Mutating a minibinder against a chemoreceptor zinc-binding domain

The target was a chemoreceptor zinc-binding domain-containing protein from Gammaproteobacteria.

Target sequence: MSKKDALSQLRQAKSAHIRWRSYAQALVAGIPVEQDHVPVMHTDCKFGKWYYGEGQKLSSLSSFEAIETSHQILHQIYMEIFRLLFGEDDRSALKKLFGSKASAKWKKQEQAGRLMEKLVAVSATLLEAIGLLEQEILDVYEGTE

Starting binder: MSEEMREAREEFRERARKLVKSFRRRLQKAVSGPRVDPAEMQRVVDRFKSALKQLLKARREVFRALEERAEAS

Predicted starting complex, target first:
């Protein structure tokens, strides 16, 4: 993979992450978005598929491993949001809520919003780590066959 | 590739691995509370960026010196 190919792939993966985040934000805001656009597992999103696939050709670079940490934490936060909004808790909440349905739903939406703020902060960290990898590619990357 | 170059590559890889472990630990701590402080998140990132940039600069200088010695011999 050449330096030019590496930068192009990383740019495409970065765009895929930003798109995933935009869909996640819309879904949490109550906008109708197909859940297929927002895979819960970090290995299933387009960024993750690149990272654990073709992206591994960059694994000798020092910045590469730092990206994984941010990305995994980001998806852990989204998994928590997903379970809060769409998980079995909705069915359990109905049983538990035979006295306060509206209050429980409102609290779940508020908590999802707070978790989304945390997710956005970690996304910014992920984008910074991607930026470091871009710089390292420019400075030291020698392509491999 | 000389044995010196191979040993230097491994040393710098181990140093980088340690920086990533520190970054992971600090990031995990920064997100563990009920809310995140954006300034704290930025400090975690800036500490890692600064340390990594210094390491890569040192690596480049060492490799350049080793290449020059090999060419001179």
């Amino acid at each position: 993979m050449s330096k030019k190919d590496a930068l192009s792939q990383l740019r495409q993966a970065k765009s895929a992450h930003i798109r995933w985040r935009s869909y996640a934000q819309a879904l949490v805001a109550g906008i109708p978005v197909e859940q297929d656009h927002v895979p819960v597992m970090h290995t299933d999103c387009k960024f993750g598929k690149w990272y654990y696939g073709e992206g591994q050709k960059l694994s000798s670079l020092s910045s590469f491993e730092a990206i994984e940490t941010s990305h995994q934490i980001l998806h852990q936060i989204y998994m928590e949001i997903f379970r809060l909004l769409f998980g079995e808790d909705d069915r359990s909440a109905l049983k538990k809520l035979f006295g306060s349905k509206a209050s429980a739903k409102w609290k779940k939406q508020e908590q999802a919003g707070r978790l989304m703020e945390k997710l956005v902060a970690v996304s910014a960290t992920l984008l910074e780590a991607i930026g470091l990898l871009e710089q390292e590619i420019l400075d030291v990357y020698e392509g491999t066959e | 590739m000389s044995e010196e170059m191979r040993e230097a590559r491994e040393e710098f890889r181990e140093r980088a691995r340690k920086l990533v472990k520190s970054f992971r630990r600090r990031l995990q701590k920064a997100v563990s509370g009920p809310r995140v402080d954006p300034a704290e998140m930025q400090r975690v990132v800036d500490r890692f960026k600064s340390a990594l940039k210094q390491l890569l600069k040192a690596r480049r200088e060492v490799f350049r010196a080793l290449e020059e010695r090999a060419e001179a011999s």

All structures and outcomes here came from computational prediction, and none from experiment.

The first mutant was R24→K + P34→I + L52→T + R59→K. Binder R24 had formed a salt bridge with target E65 and a hydrogen bond with T69, L52 had rested on target S63, and P34 and R59 had grazed target K118 and V140. Together the swaps were predicted to weaken binding greatly. No reliable placement emerged, so none could be singled out.

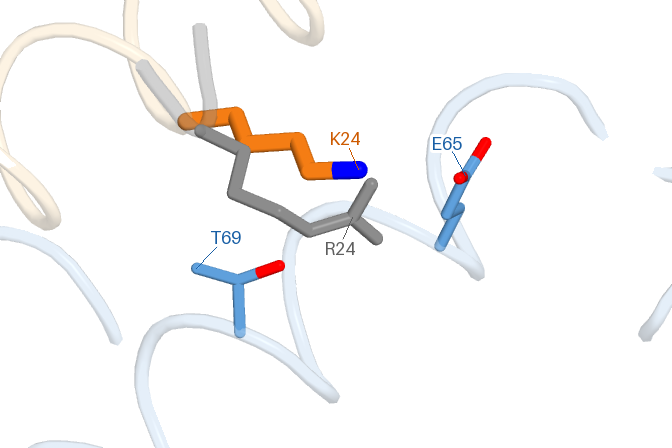
R24→K near target E65 and T69, with the old side chain gray, the new one orange and target residues blue. Dashes in these pictures mark polar contacts in a single prediction; the text counts only contacts that most of the models share.

A16→L + P34→L + R35→L + Q42→L altered residues that had met target S62 (A16) and R114 (R35) or skimmed K118 (P34) and E128 (Q42). This was a far poorer predicted binder, with no dependable pose. Leucine may have been too bulky or greasy for these polar surroundings.

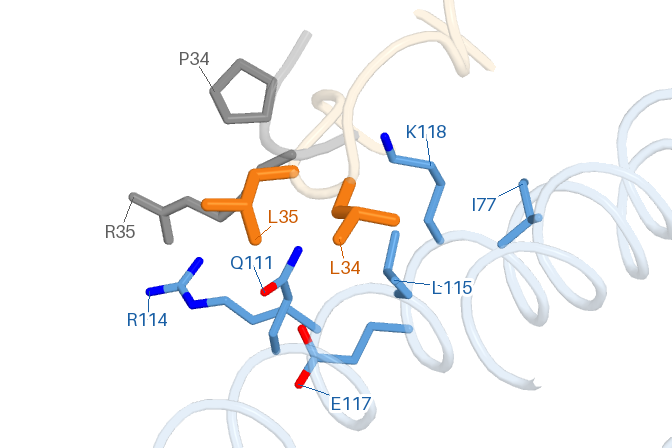
R35→L and P34→L, overlaid on the earlier pose, near target R114, E117 and K118.

In V20→A + R24→L + V36→M + K49→L, the valines had covered target E65 and A66 (V20) and K118 and A121 (V36), while R24 and K49 had paired with target E65 and E128. The set was computed to be highly unfavorable. Its pose was uncertain, but removing the salt bridges plausibly contributed.

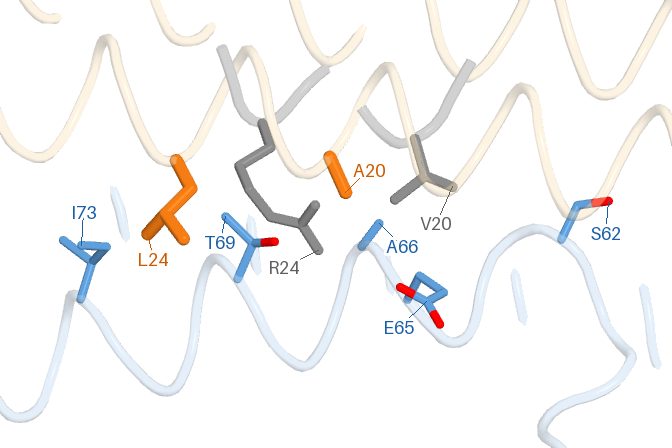
R24→L and V20→A near target E65, A66 and T69.

Next came R9→A + F23→L + M41→I + L56→I. R9 had lacked a steady partner, whereas F23 had lain against target A66 and T125, M41 against A121 and V122, and L56 against E136. The mutant was predicted to bind far worse and could not be placed reliably. Preserving hydrophobic character was apparently not enough.

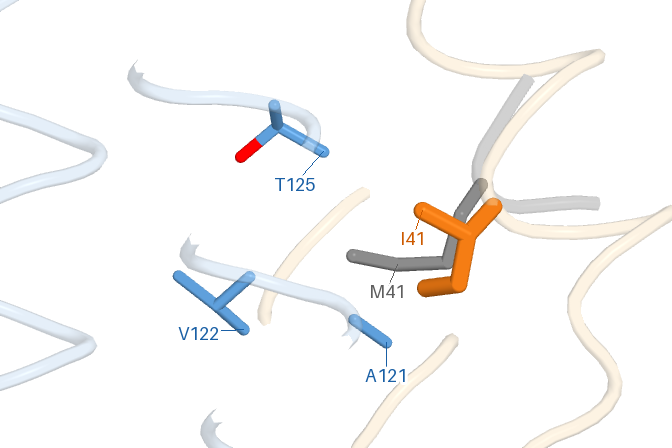
M41→I near target A121, V122 and T125.

K49→R changed a lysine that had paired with target E128 and leaned on L132. It was predicted to weaken binding. Arginine kept the salt bridge but left L132, which binder L52 picked up, and binder F23 and L27 lost target T125. A small shift across the interface may have been responsible.

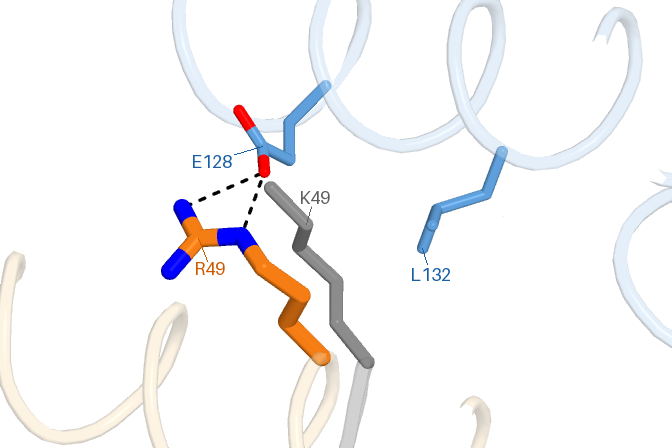
K49→R near target E128 and L132.

R35→Q replaced a loop arginine that had lain alongside target R114. The swap was computed to be unfavorable. Glutamine only brushed R114, and binder F23 and L27 again lost target T125, suggesting that the longer side chain helped seat the binder.

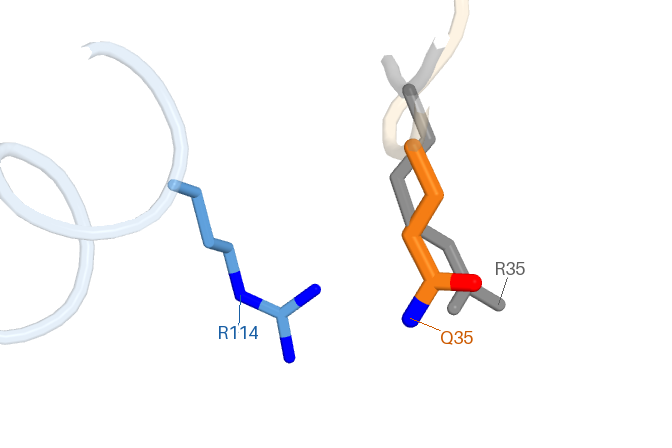
R35→Q near target R114.

V45→M concerned a second-helix valine that had touched target T125 and E128. The result was a better predicted binder and became the current lead. Methionine reached target E128 and L132, and binder L52 also gained L132. A longer, flexible side chain probably filled this stretch more fully.

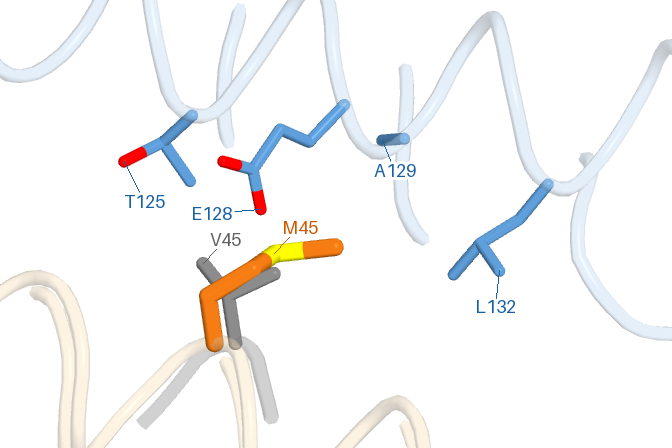
V45→M near target T125, E128 and L132.

K49→R was then made on the current lead, where the lysine still met target E128 and L132. Predicted binding was essentially unchanged, and lysine stayed. This time arginine kept both partners, so its earlier cost seemed to depend on its neighbors.

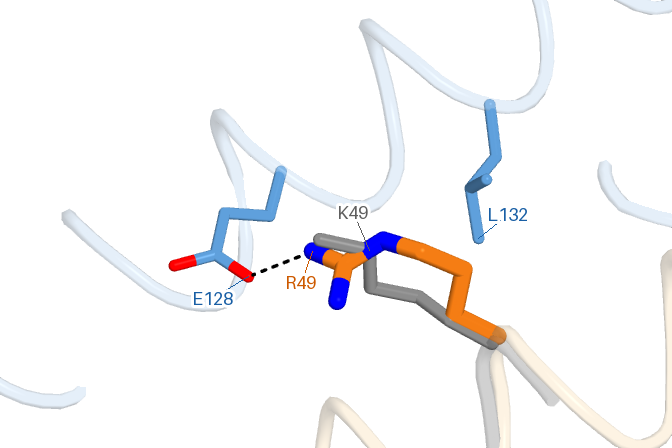
K49→R in the M45 background, near target E128 and L132.

R17→K + V31→F + Q42→M + L52→M followed. R17 and Q42 had grazed target E65 and E128, V31 had made a backbone hydrogen bond to target K118, and L52 had touched S63 and L132. The combination was predicted to weaken binding sharply. F31 added contacts with target I73, A121 and V122, but binder F23 and L27 lost T125, and M41 lost A121. The ring may have wedged the surfaces apart, though it was not tested alone.

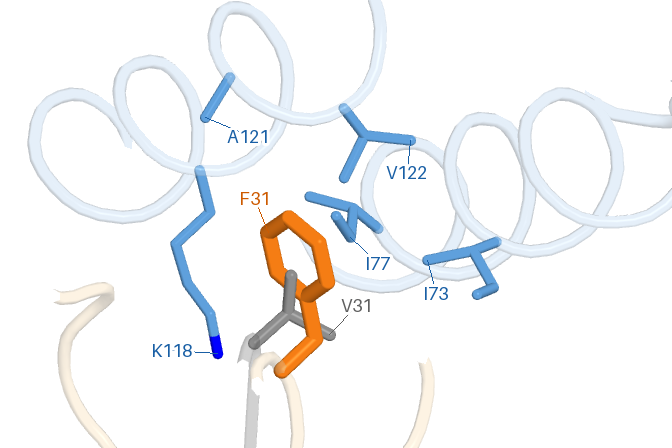
V31→F near target I73, K118, A121 and V122.

Before R24→Y + V31→I + M45→Q + L56→Q, the current lead's R24 had met target T69 and Q72, V31 had bonded to K118, M45 had covered E128 and L132, and L56 had touched E136. The mutant was predicted to bind much worse, with no trustworthy pose. Polar glutamines may have substituted poorly for hydrophobic packing.

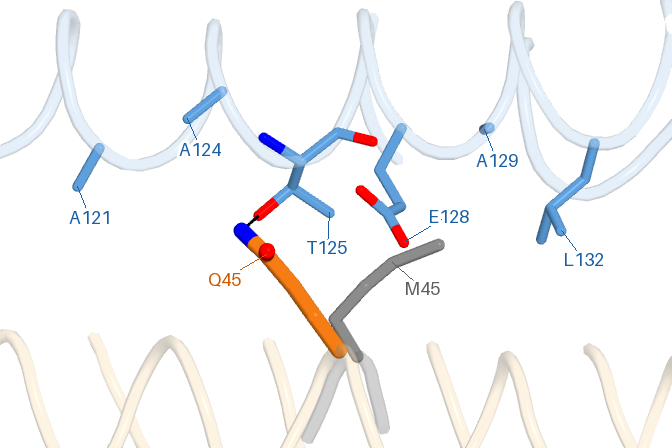
M45→Q near target T125, E128 and L132.

R17→H + L52→I + L56→I + R59→K involved arginines that had skimmed target E65 and V140, and leucines that had touched target S63 and L132 (L52) and E136 (L56). It was predicted to strengthen binding and became the current lead, retaining M45. H17 hydrogen-bonded to target E65, K59 bonded to the backbone of S60, and both isoleucines reached S62 while keeping L132 and E136, respectively. Binder Q42 also gained a hydrogen bond to target E128. Marginal contacts had become definite ones, a likely benefit, although no swap could claim it alone.

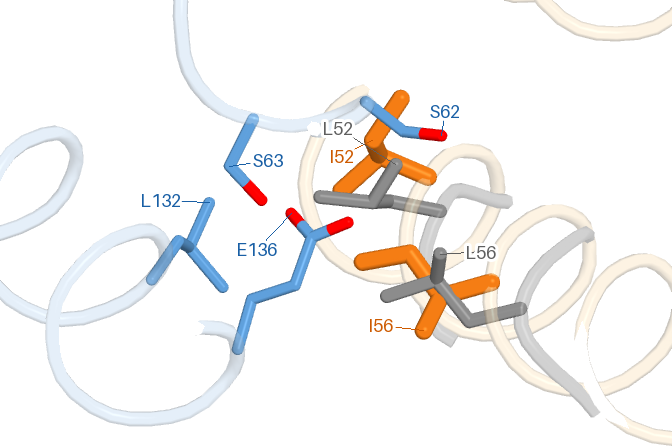
L52→I and L56→I near target S62, S63, L132 and E136.

F23→L + L27→Q + R35→K + K49→F came next. F23 had covered target A66 and T125, L27 had met S70, I73 and T125, and R35 and K49 had formed salt bridges with target E117 and E128. This was computed to be very unfavorable, and the pose was unresolved. A smaller, more polar central patch and the loss of K49's charge were both plausible causes.

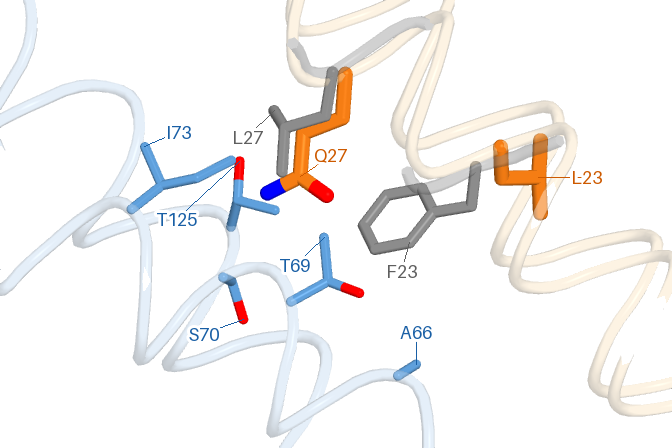
L27→Q and F23→L, overlaid on the earlier pose, near target A66, S70, I73 and T125.

In V31→F + R35→Y + M45→K + I52→H, the outgoing residues had engaged target K118 (V31), R114 and E117 (R35), T125 and E128 (M45), and S62 and L132 (I52). The mutant was a much poorer predicted binder. F31 spread across target I73, I77, A121 and V122, K45 paired with E128, and H52 hydrogen-bonded to S62 and E136. However, Y35 had no steady partner, H52 left target L132, and binder F23 and L27 lost target T125 and I73, respectively. The new contacts apparently could not offset these losses.

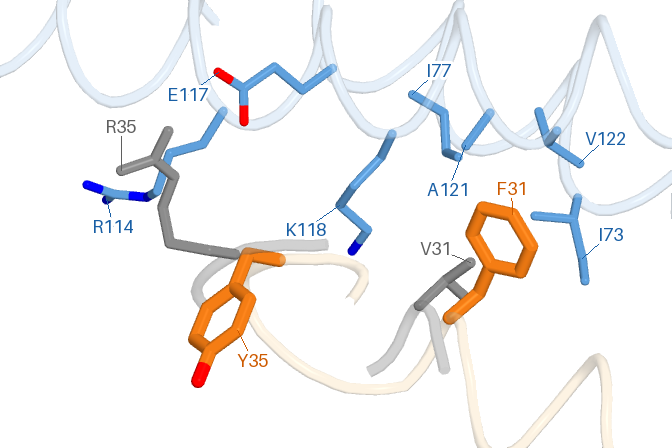
V31→F and R35→Y near target I73, I77, R114, E117 and V122.

L27→R changed only the leucine seated among target S70, I73 and T125. It was predicted to weaken binding drastically. No reliable pose remained, probably because this site could not accommodate a long, charged side chain.

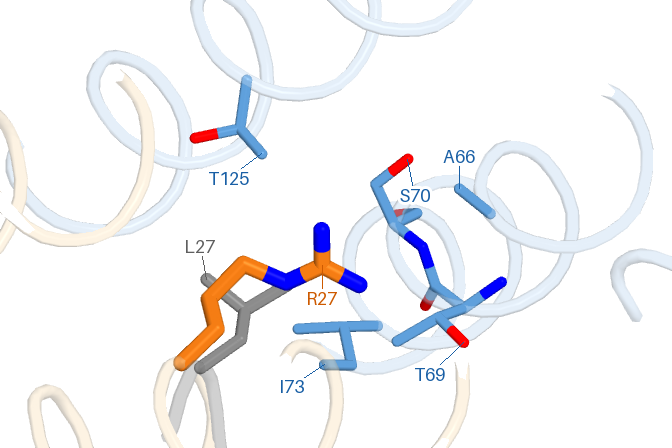
L27→R, overlaid on the earlier pose, near target S70, I73 and T125.

M41→R + Q42→E + I52→E + I56→V altered the second helix, where M41 had covered target A121 and V122, Q42 had bonded to E128, and the isoleucines had touched S62, L132 and E136. The mutant was predicted to bind far worse. Its placement was uncertain, but glutamates near target E128 and E136 could have been repelled, and arginine likely suited the nonpolar patch poorly.

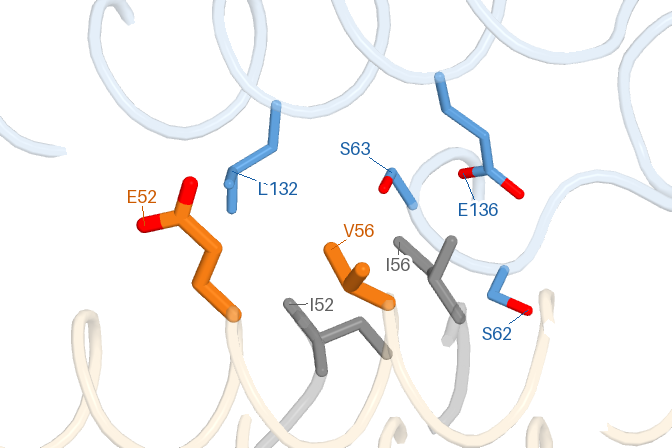
I52→E and I56→V, overlaid on the earlier pose, near target S62, L132 and E136.

With V20→A + Q42→Y + K49→L + L55→I, the old residues had touched target E65 and A66 (V20), bonded to E128 (Q42 and K49) or grazed S62 (L55). The set was computed to be strongly unfavorable. A20 lost target A66, the polar bonds to E128 vanished, and binder L27 slipped off target S70 and T125. Thinner packing and lost pairing probably both mattered.

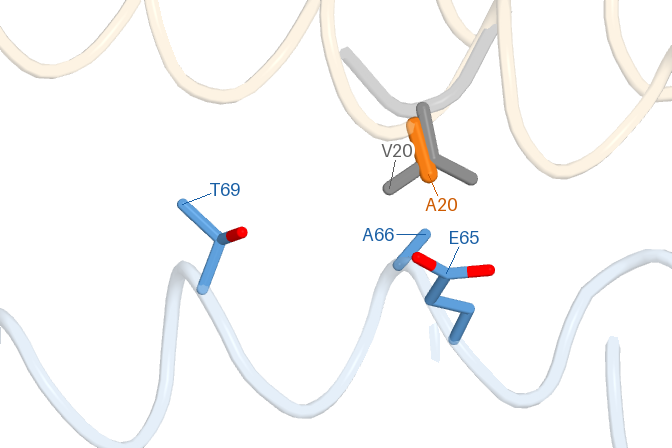
V20→A near target E65, A66 and T69.

The best design overall carried R17→H + V45→M + L52→I + L56→I + R59→K. It was predicted to bind far better than the start, with a confidently modelled interface.

Final binder: MSEEMREAREEFRERAHKLVKSFRRRLQKAVSGPRVDPAEMQRVMDRFKSAIKQLIKAKREVFRALEERAEAS

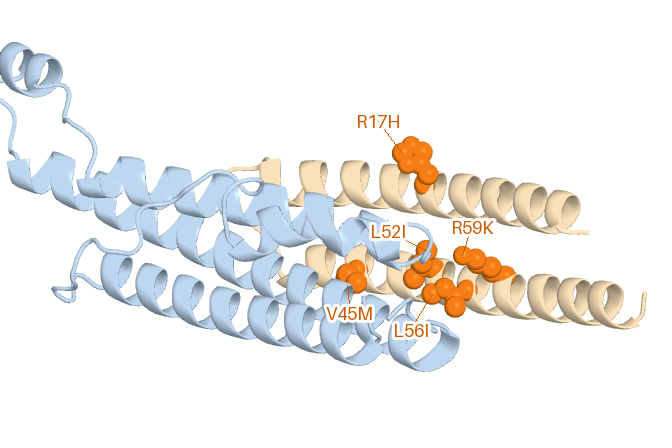
The final complex, with the target pale blue, the binder pale orange and changed side chains as orange spheres.

The predictions favored a hydrophobic center, with binder V20, F23, L27 and F48 over target A66, S70, I73, T125 and L132, and binder V36 and M41 over target A121. Losing F23's or L27's contact with target T125 repeatedly accompanied poorer predicted binding. Along the second helix, they favored methionine at 45, the only gain traced to a single swap, and isoleucines at 52 and 56 as part of a group.

Around that center, the favored binder residues were polar partners: H17 for target E65, R35 for E117, Q42 and K49 for E128, and K59 for the S60 backbone. The clearest things to avoid were arginine at binder position 27 and glutamine at 35, while arginine at 49 offered no gain. Phenylalanine at 31, polar residues at 52 and uncharged residues at 49 also looked unfavorable, though only in combination with other swaps.